Designing an antibody Fv against a polyketide synthase

A tryptophan sits on a helix of our target, a polyketide synthase sequence from Actinomycetes that may represent a single domain. The site around it combines nonpolar helical surface, several acidic side chains and a stretch of loop. None of the binders here has been made or tested, so every structure and binding effect is a prediction.

Target sequence: MLSAIVVNRMEPRYADRVAGLFADLDATDFPARMGTRRRELFAFDGVYLHIQDFPDSDGLAVIDEAWRDADPRFVKICADLTPIVPPYDDTCVAHEDHIAVRSYAWEQS

Starting Fv: VH: EVQLVQSGAEVKKPGSSVKVSCKASGGVFLFFSISWVRQAPGQGLEWMGGIIPLFGKTNYAQKFQGRVTITADESTSTAYMELSSLRSEDTAVYYCARSYPNRPGGIDSWGQGTLVTVSS VL: NFMLTQPHSVSESPGKTVTISCTRSSGSIRSRSVYWYQQRPGSAPTTVIYRNNKRPSGVPDRFSGSIDSSSNSASLTISGLKTEDEADYYCQSADSKGFHLVFGGGTKLTVL

Computed backbone of the complex, before any changes:
Amino acid sequence: MLSAIVVNRMEPRYADRVAGLFADLDATDFPARMGTRRRELFAFDGVYLHIQDFPDSDGLAVIDEAWRDADPRFVKICADLTPIVPPYDDTCVAHEDHIAVRSYAWEQS
Amino acid sequence: EVQLVQSGAEVKKPGSSVKVSCKASGGVFLFFSISWVRQAPGQGLEWMGGIIPLFGKTNYAQKFQGRVTITADESTSTAYMELSSLRSEDTAVYYCARSYPNRPGGIDSWGQGTLVTVSS
Amino acid sequence: NFMLTQPHSVSESPGKTVTISCTRSSGSIRSRSVYWYQQRPGSAPTTVIYRNNKRPSGVPDRFSGSIDSSSNSASLTISGLKTEDEADYYCQSADSKGFHLVFGGGTKLTVL
Repeated sequence: MLSAIVVNRMEPRYADRVAGLFADLDATDFPARMGTRRRELFAFDGVYLHIQDFPDSDGLAVIDEAWRDADPRFVKICADLTPIVPPYDDTCVAHEDHIAVRSYAWEQS
Repeated sequence: EVQLVQSGAEVKKPGSSVKVSCKASGGVFLFFSISWVRQAPGQGLEWMGGIIPLFGKTNYAQKFQGRVTITADESTSTAYMELSSLRSEDTAVYYCARSYPNRPGGIDSWGQGTLVTVSS
Repeated sequence: NFMLTQPHSVSESPGKTVTISCTRSSGSIRSRSVYWYQQRPGSAPTTVIYRNNKRPSGVPDRFSGSIDSSSNSASLTISGLKTEDEADYYCQSADSKGFHLVFGGGTKLTVL
């Protein structure tokens, strides 16, 4: 199982609104079409974390394809999130700039 | 299919300004950045600046800071580049170039180019 | 804040393989993706490699891209050279913000 962790800024007051936007998206077949198996959102102070789990495949390729396909539901949620979940800082302009780098992994067998 | 169609060639006098348009079709305009790249005769490609419509961000190469203005109109899917205080060394072909979706660090599509000639 | 250096020209015979280098002057070549563009005389550039080693639809699989961290460089490799491959080739990367594009000086490929 491959996880992608997206990091942005978000004022804490927006946490419930953002959760609502993803709940509406996740009630459709879009997550299945994209390949998202699980989604979790975390807020810590002014930091927003978005965790997605994908099937055993290149999760970055799956995310790239979502941006290329531009499903209307994906377009809408991207537009709705931009004013309330801005980039972490000025160095974050492309999608990959928001992806946390895995520095360690361990799993009980 | 993605197409970037630019406005026609221009002949300008030194000291004037030029505004080149770039109409994008295909894909969702909001998801792409538009860069402007020029090529003087016999020279290489030179990045001038770009715009990311989704974030409302513009950025300019230091060389052109203060002389170039890049804008976008989402409702018409059109980007614009205006270069002021023109000099003879600004004679070049000006390209608009569209990024990959949400990846402003590279280019997937190029406009046909607009020749701007600055002569007295 | 960095430069991308390419050889001014390269040449090779039809059917052979050519490699065009692109060396980054400061910062890691891996910090941002490298792109490659082909430009024939009088024409706009077209993208032949994106994100280091990926080909756009319609680009033959004889075009390939690679990254070498030890020499801090990227390479475009064209195997099975054809006369139609004769063009100028530019590498491109971006600064740390990923929004300021930096082009290499270009390489003229001659197919003899």

Binder residues carry H: for the heavy chain or L: for the light chain, and numbering runs sequentially along each chain. Target residues have no prefix, so the tryptophan is W67, and H95 is a target histidine. Each step mutates the parent, the best design so far, and is compared with it.

Step 1. Does H:P101→S do anything to binding? This CDR-H3 proline rests against W67 and R68. Result: yes, predicted binding weakens, and the parent stays. The variant cannot be placed reliably on the target, so its contacts are unknown. A small, polar serine may be a poor substitute for a nonpolar ring beside tryptophan.

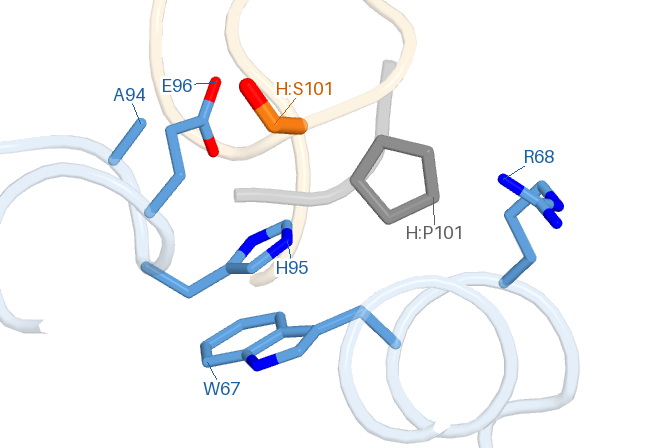
H:P101→S, with the old side chain in gray, the new one in orange and target residues, including W67 and R68, in blue. Dashes in these pictures mark polar contacts in a single prediction; the text counts only contacts that most of the models share.

Step 2. Is H:P53→I/L:K97→R a tighter or a looser binder than its parent? The CDR-H2 proline has no consistent target contact, and the CDR-L3 lysine only grazes D90 and T91. Result: tighter, by prediction, and this becomes the parent. The arginine settles against T91, while the isoleucine makes no stable contact. In CDR-H3, H:Y100 takes over from H:P101 against R68, and H:N102 stops packing against H95. Arginine's broad end may suit the target loop, but neither mutation is tried alone.

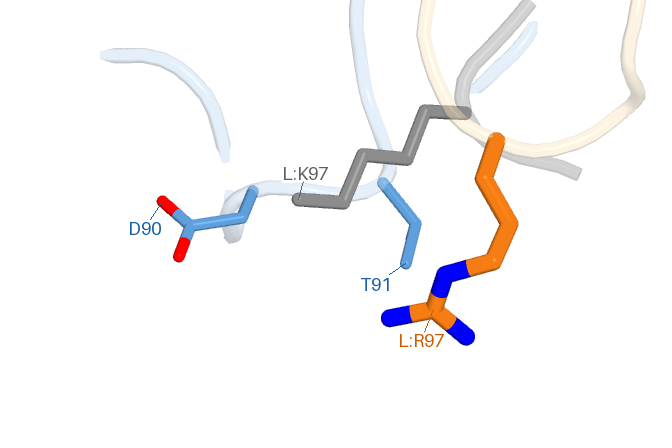
L:K97→R beside target D90 and T91.

Step 3. What should we expect from H:F31→L/L:R97→Y? The CDR-H1 phenylalanine nestles among W67, A70, F74, V75 and C78, a nonpolar helical patch, and the arginine lies against T91. Result: probably much weaker binding, so both mutations are dropped. No dependable bound structure emerges. Leucine may fill the patch less well than a flat ring, though the tyrosine could also contribute.

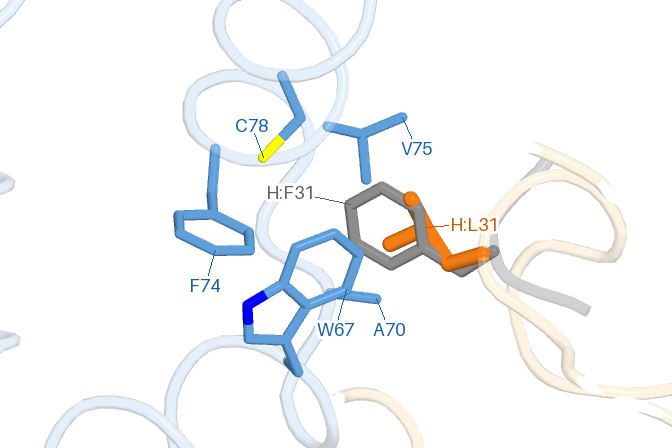
H:F31→L among target W67, A70, F74, V75 and C78.

Step 4. What does H:F55→Y do to affinity? In the parent, this CDR-H2 phenylalanine leans on P87. Result: it raises predicted affinity and is carried forward. Tyrosine keeps the P87 contact and also reaches T82. The likely benefit is that the ring still covers the proline while the added hydroxyl extends the side chain toward a more polar neighbor.

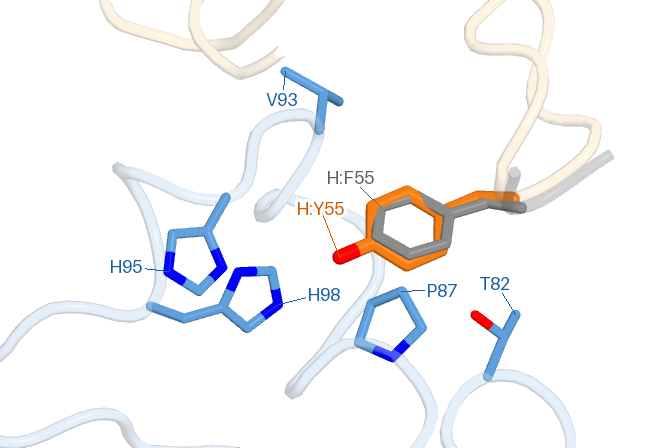
H:F55→Y with target T82, P87, V93, H95 and H98.

Step 5. How does H:F31→N/H:I52→W affect binding? The phenylalanine occupies the nonpolar patch beside W67, and the CDR-H2 isoleucine touches V93. Result: predicted binding is severely impaired, and the parent stands. The modelled complex is too uncertain to read. Asparagine offers little nonpolar surface and tryptophan might crowd V93, but this pair cannot separate the two effects.

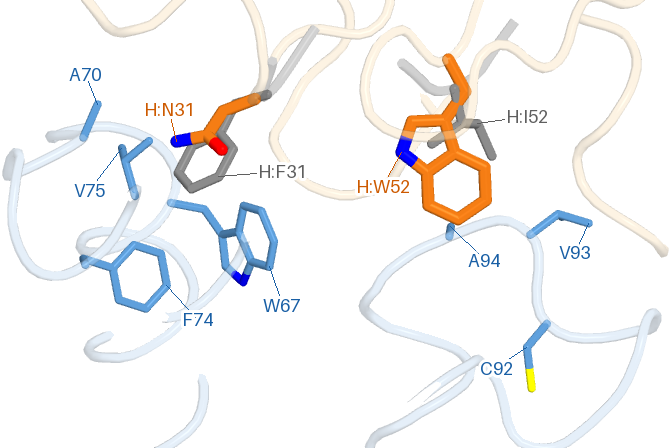
H:F31→N/H:I52→W with target residues including W67, F74, V75 and V93.

Step 6. Does H:F31→N alone compromise recognition of the target? The ring being replaced contacts W67, A70, F74, V75 and C78. Result: yes, predicted recognition suffers badly, and phenylalanine stays. Again the Fv finds no convincing placement. This mutation is damaging even without the tryptophan of step 5, presumably because a short polar amide cannot replace an aromatic ring among hydrophobic residues.

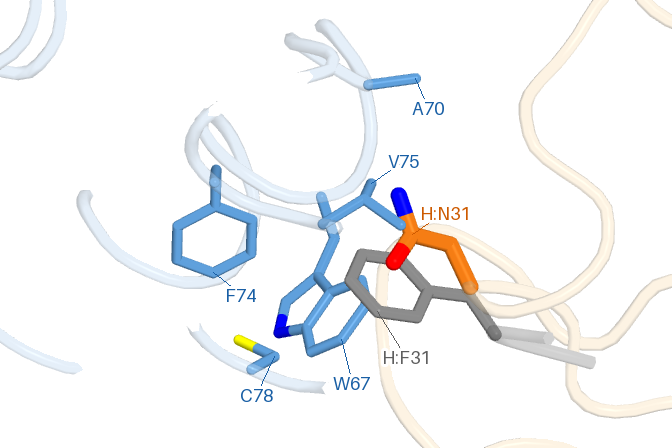
H:F31→N facing target W67, A70, F74, V75 and C78.

Step 7. Does H:L54→F/H:N102→T change binding at all? The CDR-H2 leucine touches W67 and C78, while the CDR-H3 asparagine lies against W67 and hydrogen-bonds to D64. Result: yes, predicted binding weakens sharply, and neither mutation is kept. Phenylalanine contacts W67 and H95. Threonine meets I63, D64, W67 and H95, with hydrogen bonds to D64 and the E96 backbone, and H:I52 and H:Y55 gain contacts too. However, H:V28 leaves V75, H:L30 leaves A79, and H:K57 loses its hydrogen bond to the D90 backbone. Local gains may come at the expense of the wider fit, though the contacts do not clearly explain so large a drop.

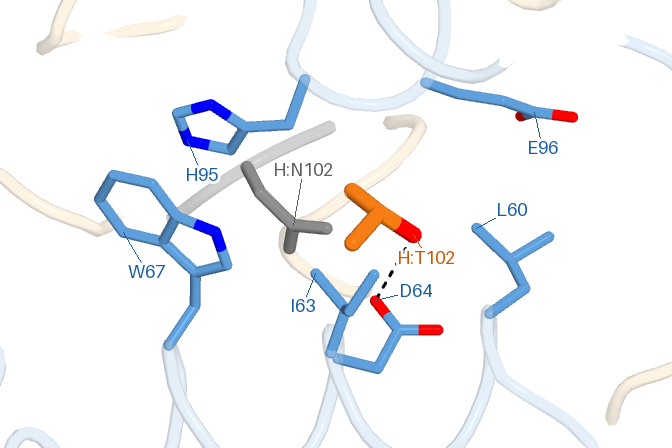
H:N102→T near target I63, D64, W67, H95 and E96.

Step 8. Does H:L54→T/H:Y100→N bind more tightly or more loosely than the parent? The leucine sits against W67 and C78, and the CDR-H3 tyrosine just brushes R68. Result: more loosely, as modelled, so the parent is retained. Threonine makes no lasting contact, asparagine hydrogen-bonds to the D64 backbone, and the Fv shifts. CDR-H3 gains contacts with H95, while H:F31 trades A70 for A79. Losing leucine's hydrophobic surface may matter, but either mutation could be responsible.

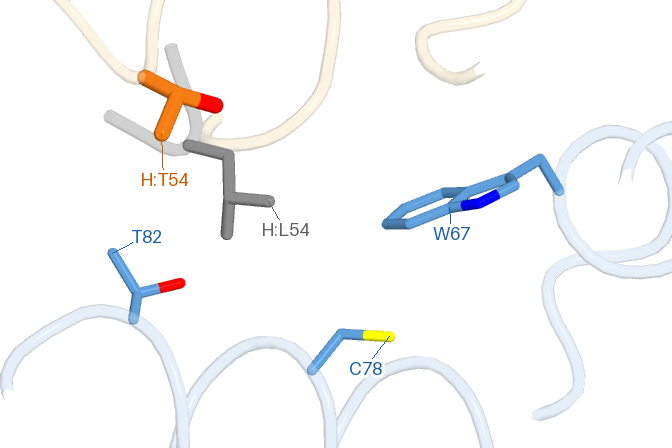
H:L54→T near target W67, C78 and T82.

Step 9. What is H:F31→Y/H:P104→I likely to do to binding strength? The phenylalanine sits in the helical patch, and the CDR-H3 proline touches A94. Result: probably weaken it greatly, so the pair is set aside. There is no trustworthy arrangement to inspect. Burying a hydroxyl in the patch could be costly, and so could removing a proline that restrains the loop.

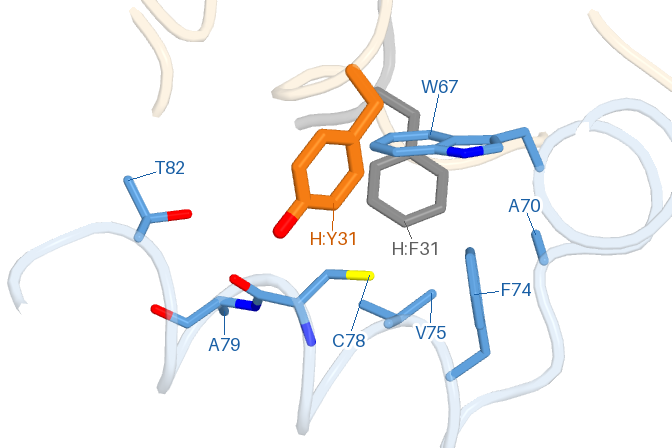
H:F31→Y with target residues including W67, F74, V75 and C78.

Step 10. What happens to affinity with H:P101→F? In this parent, the proline makes only glancing contact with W67. Result: predicted affinity is about unchanged, and proline stays. Phenylalanine presses more fully against W67 without an evident benefit. Together with step 1, this suggests that the position prefers a nonpolar side chain but gains little from extra size.

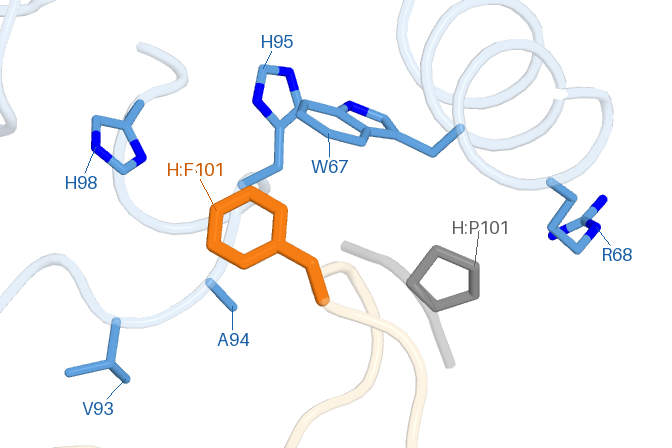
H:P101→F near target W67, R68 and H95.

Step 11. What effect does H:L30→V have on binding? This CDR-H1 leucine reaches A79 on a target helix. Result: it strongly impairs predicted binding, so leucine remains. The bound geometry is unresolved. Valine is shorter and branches closer to the backbone, so it might miss A79 or disturb neighboring H:F31, but the modest original contact hardly explains the size of the effect.

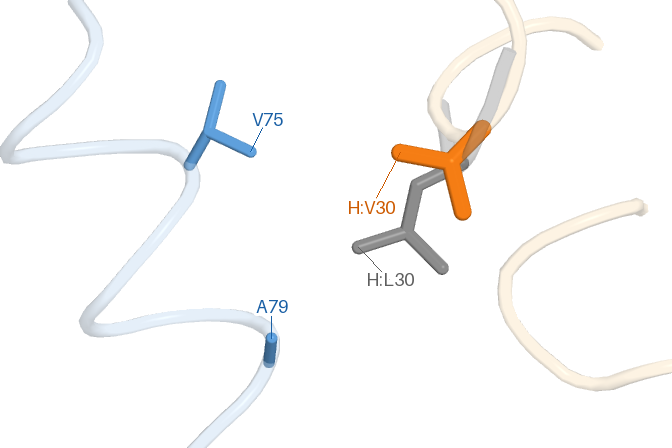
H:L30→V beside target V75 and A79.

Step 12. Does H:R103→H/L:R97→Q compromise recognition? The CDR-H3 arginine forms salt bridges with D64 and E96, while the light-chain arginine only skims T91 here. Result: no, predicted recognition is essentially unaffected, and the parent is kept. Histidine lies against E96 and hydrogen-bonds to it, glutamine lightly touches T91, V93 and D97, and H:P104 picks up V93. These contacts may offset the lost salt bridges, which are often worth little when exposed to water.

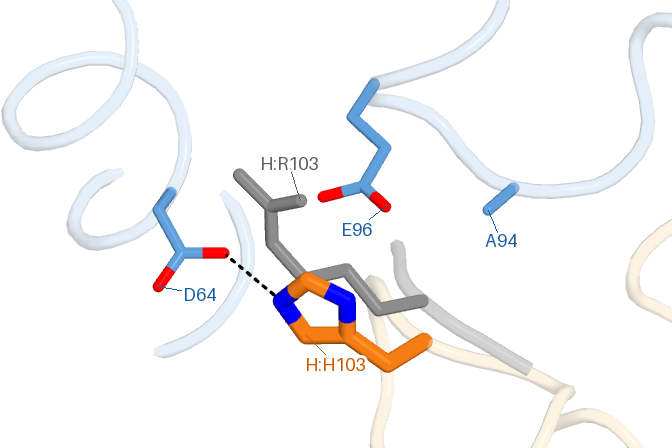
H:R103→H with target D64, A94 and E96.

Step 13. Does H:F31→I make any difference to binding? The phenylalanine spans W67, A70, F74, V75 and C78. Result: yes, computed binding is weaker, and the mutation is dropped. Isoleucine keeps W67, A70 and V75 but misses F74 and C78. Elsewhere, H:L30 loses A79, H:Y55 loses P87, and H:K57 loses its bond to D90. Hydrophobicity alone seems insufficient here without the ring's reach and shape.

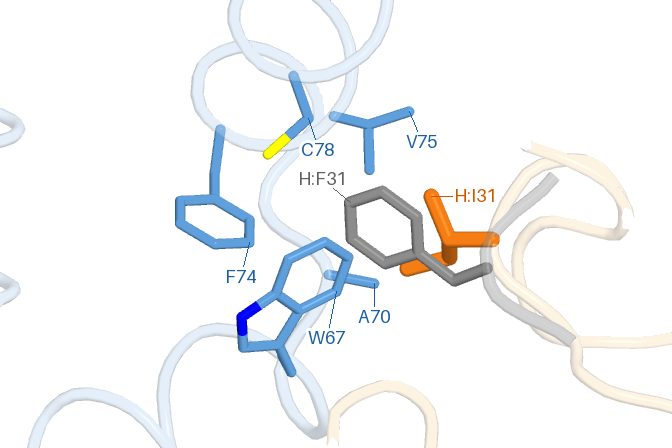
H:F31→I amid target W67, A70, F74, V75 and C78.

Step 14. Is L:D95→E/L:H100→Y tighter or looser than the parent? Neither CDR-L3 residue is in regular contact with the target. Result: it is predicted to be tighter, and both mutations join the parent. The new side chains make no steady contact either. However, L:G98 gains a backbone hydrogen bond with T91, L:R97 rests against T91, and H:N102 meets H95. The pair may act indirectly by adjusting the loop's shape, with each mutation's share unknown.

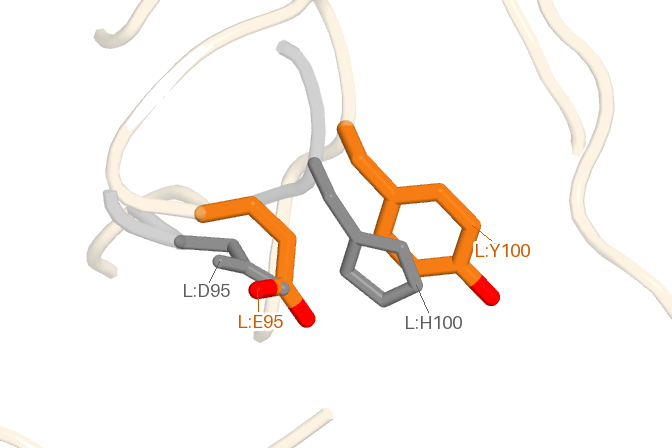
L:D95→E/L:H100→Y, with no target residue close enough to draw.

Step 15. What would we expect H:N102→S/L:F99→S to do? The asparagine hydrogen-bonds to D64, touches W67 and H95, and shares a backbone hydrogen bond with H95. The CDR-L3 phenylalanine grazes V93. Result: probably weaken binding, so the parent stands. H:S102 keeps D64 and W67 but loses its hold on H95, L:S99 still only grazes V93, and L:R32 loses a salt bridge to E96. A looser fit around H95 is a plausible cause, though neither mutation is isolated.

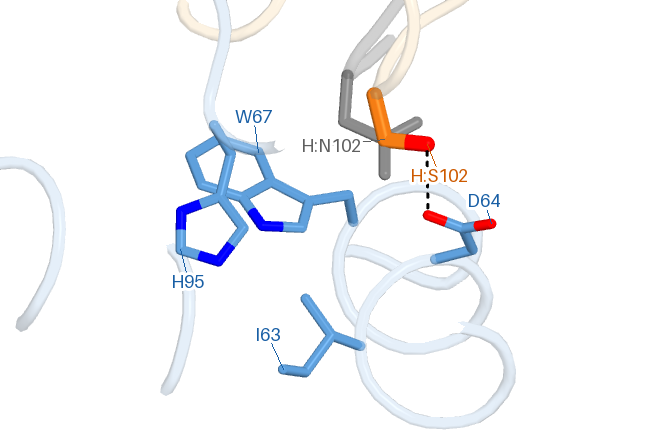
H:N102→S with target I63, D64, W67 and H95.

Step 16. What does H:N102→S/L:G98→T do to affinity? The asparagine engages D64, W67 and H95, while the CDR-L3 glycine bonds to T91, backbone to backbone. Result: it lowers predicted affinity, and neither mutation is carried forward. Serine again loses H95, and threonine gives up the T91 bond for a faint touch on V93. L:R97 gains a salt bridge with D97, but H:Y55 loses T82. The repeated loss of H95 casts suspicion on serine, although replacing the glycine could also hurt.

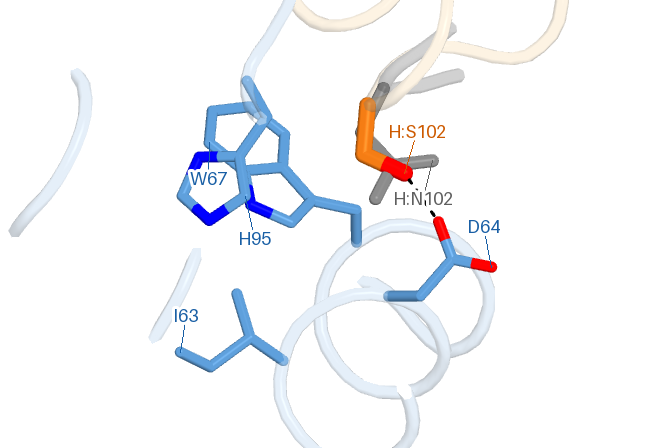
H:N102→S beside target I63, D64, W67 and H95.

Step 17. How does H:N102→G affect binding? The asparagine hydrogen-bonds to D64, lies against W67 and H95, and pairs its backbone with that of H95. Result: it enhances predicted binding and becomes the parent. Glycine retains only the backbone bond to H95. Neighboring H:R103 now rests against H95, while H:K57 loses V93 and L:R32 loses its bridge to E96. Both the serine and the threonine variants lack the H95 backbone bond, so glycine's flexibility may let the loop settle while preserving it.

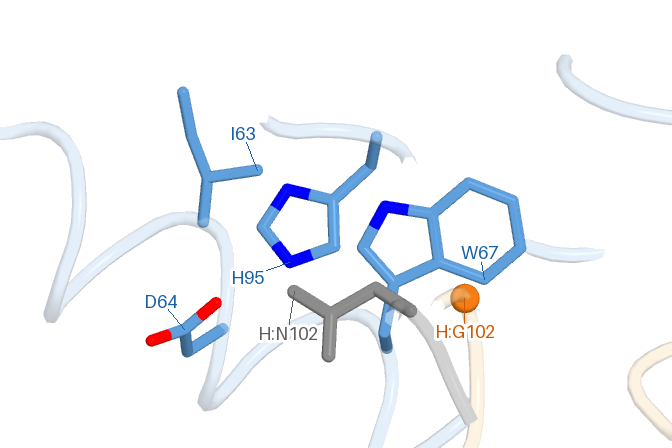
H:N102→G near target I63, D64, W67 and H95.

The best design overall is the one from step 17, which is predicted to bind far better than the start. It carries H:P53→I/H:F55→Y/H:N102→G and L:D95→E/L:K97→R/L:H100→Y.

Final Fv: VH: EVQLVQSGAEVKKPGSSVKVSCKASGGVFLFFSISWVRQAPGQGLEWMGGIIILYGKTNYAQKFQGRVTITADESTSTAYMELSSLRSEDTAVYYCARSYPGRPGGIDSWGQGTLVTVSS VL: NFMLTQPHSVSESPGKTVTISCTRSSGSIRSRSVYWYQQRPGSAPTTVIYRNNKRPSGVPDRFSGSIDSSSNSASLTISGLKTEDEADYYCQSAESRGFYLVFGGGTKLTVL

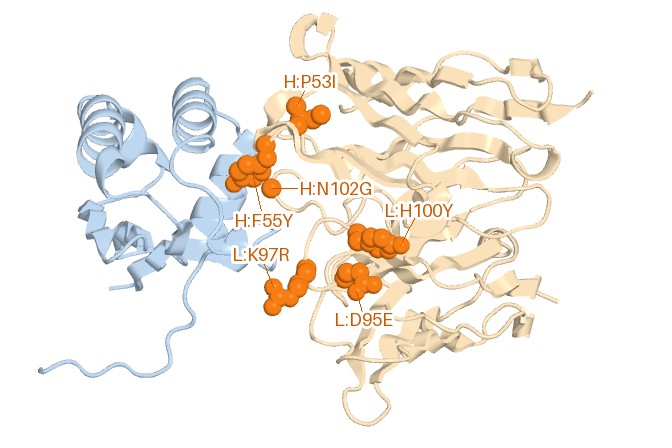
The final complex, with the target in pale blue, the binder in pale orange and side chains that differ from the start as orange spheres.

What does this target want from a binder? Above all, the predictions favor phenylalanine at H:31, covering W67, A70, F74, V75 and C78. Around it they favor nonpolar support from H:V28, H:L30 and H:L54, with proline or phenylalanine at H:101 beside W67. Tyrosine suits H:55, where it spans T82 and P87.

Along the target's stretch from D90 to D97, the predictions favor close backbone contact, with H:G102 bonding to H95 and L:G98 to D90, while H:P104 covers V93 and A94. Arginines meet the acidic residues in the final model: H:R103 pairs with D64 and E96, L:R51 with D64, L:R32 with D97, and L:R97 with D90. Not every charge seems essential, since replacing H:R103 and L:R97 together is about neutral in an earlier parent.

The predictions argue against smaller or polar residues at H:31, valine at H:30 and serine at H:101. Serine or threonine at H:102 and replacements for H:L54 also look unfavorable, though that evidence comes only from paired mutations.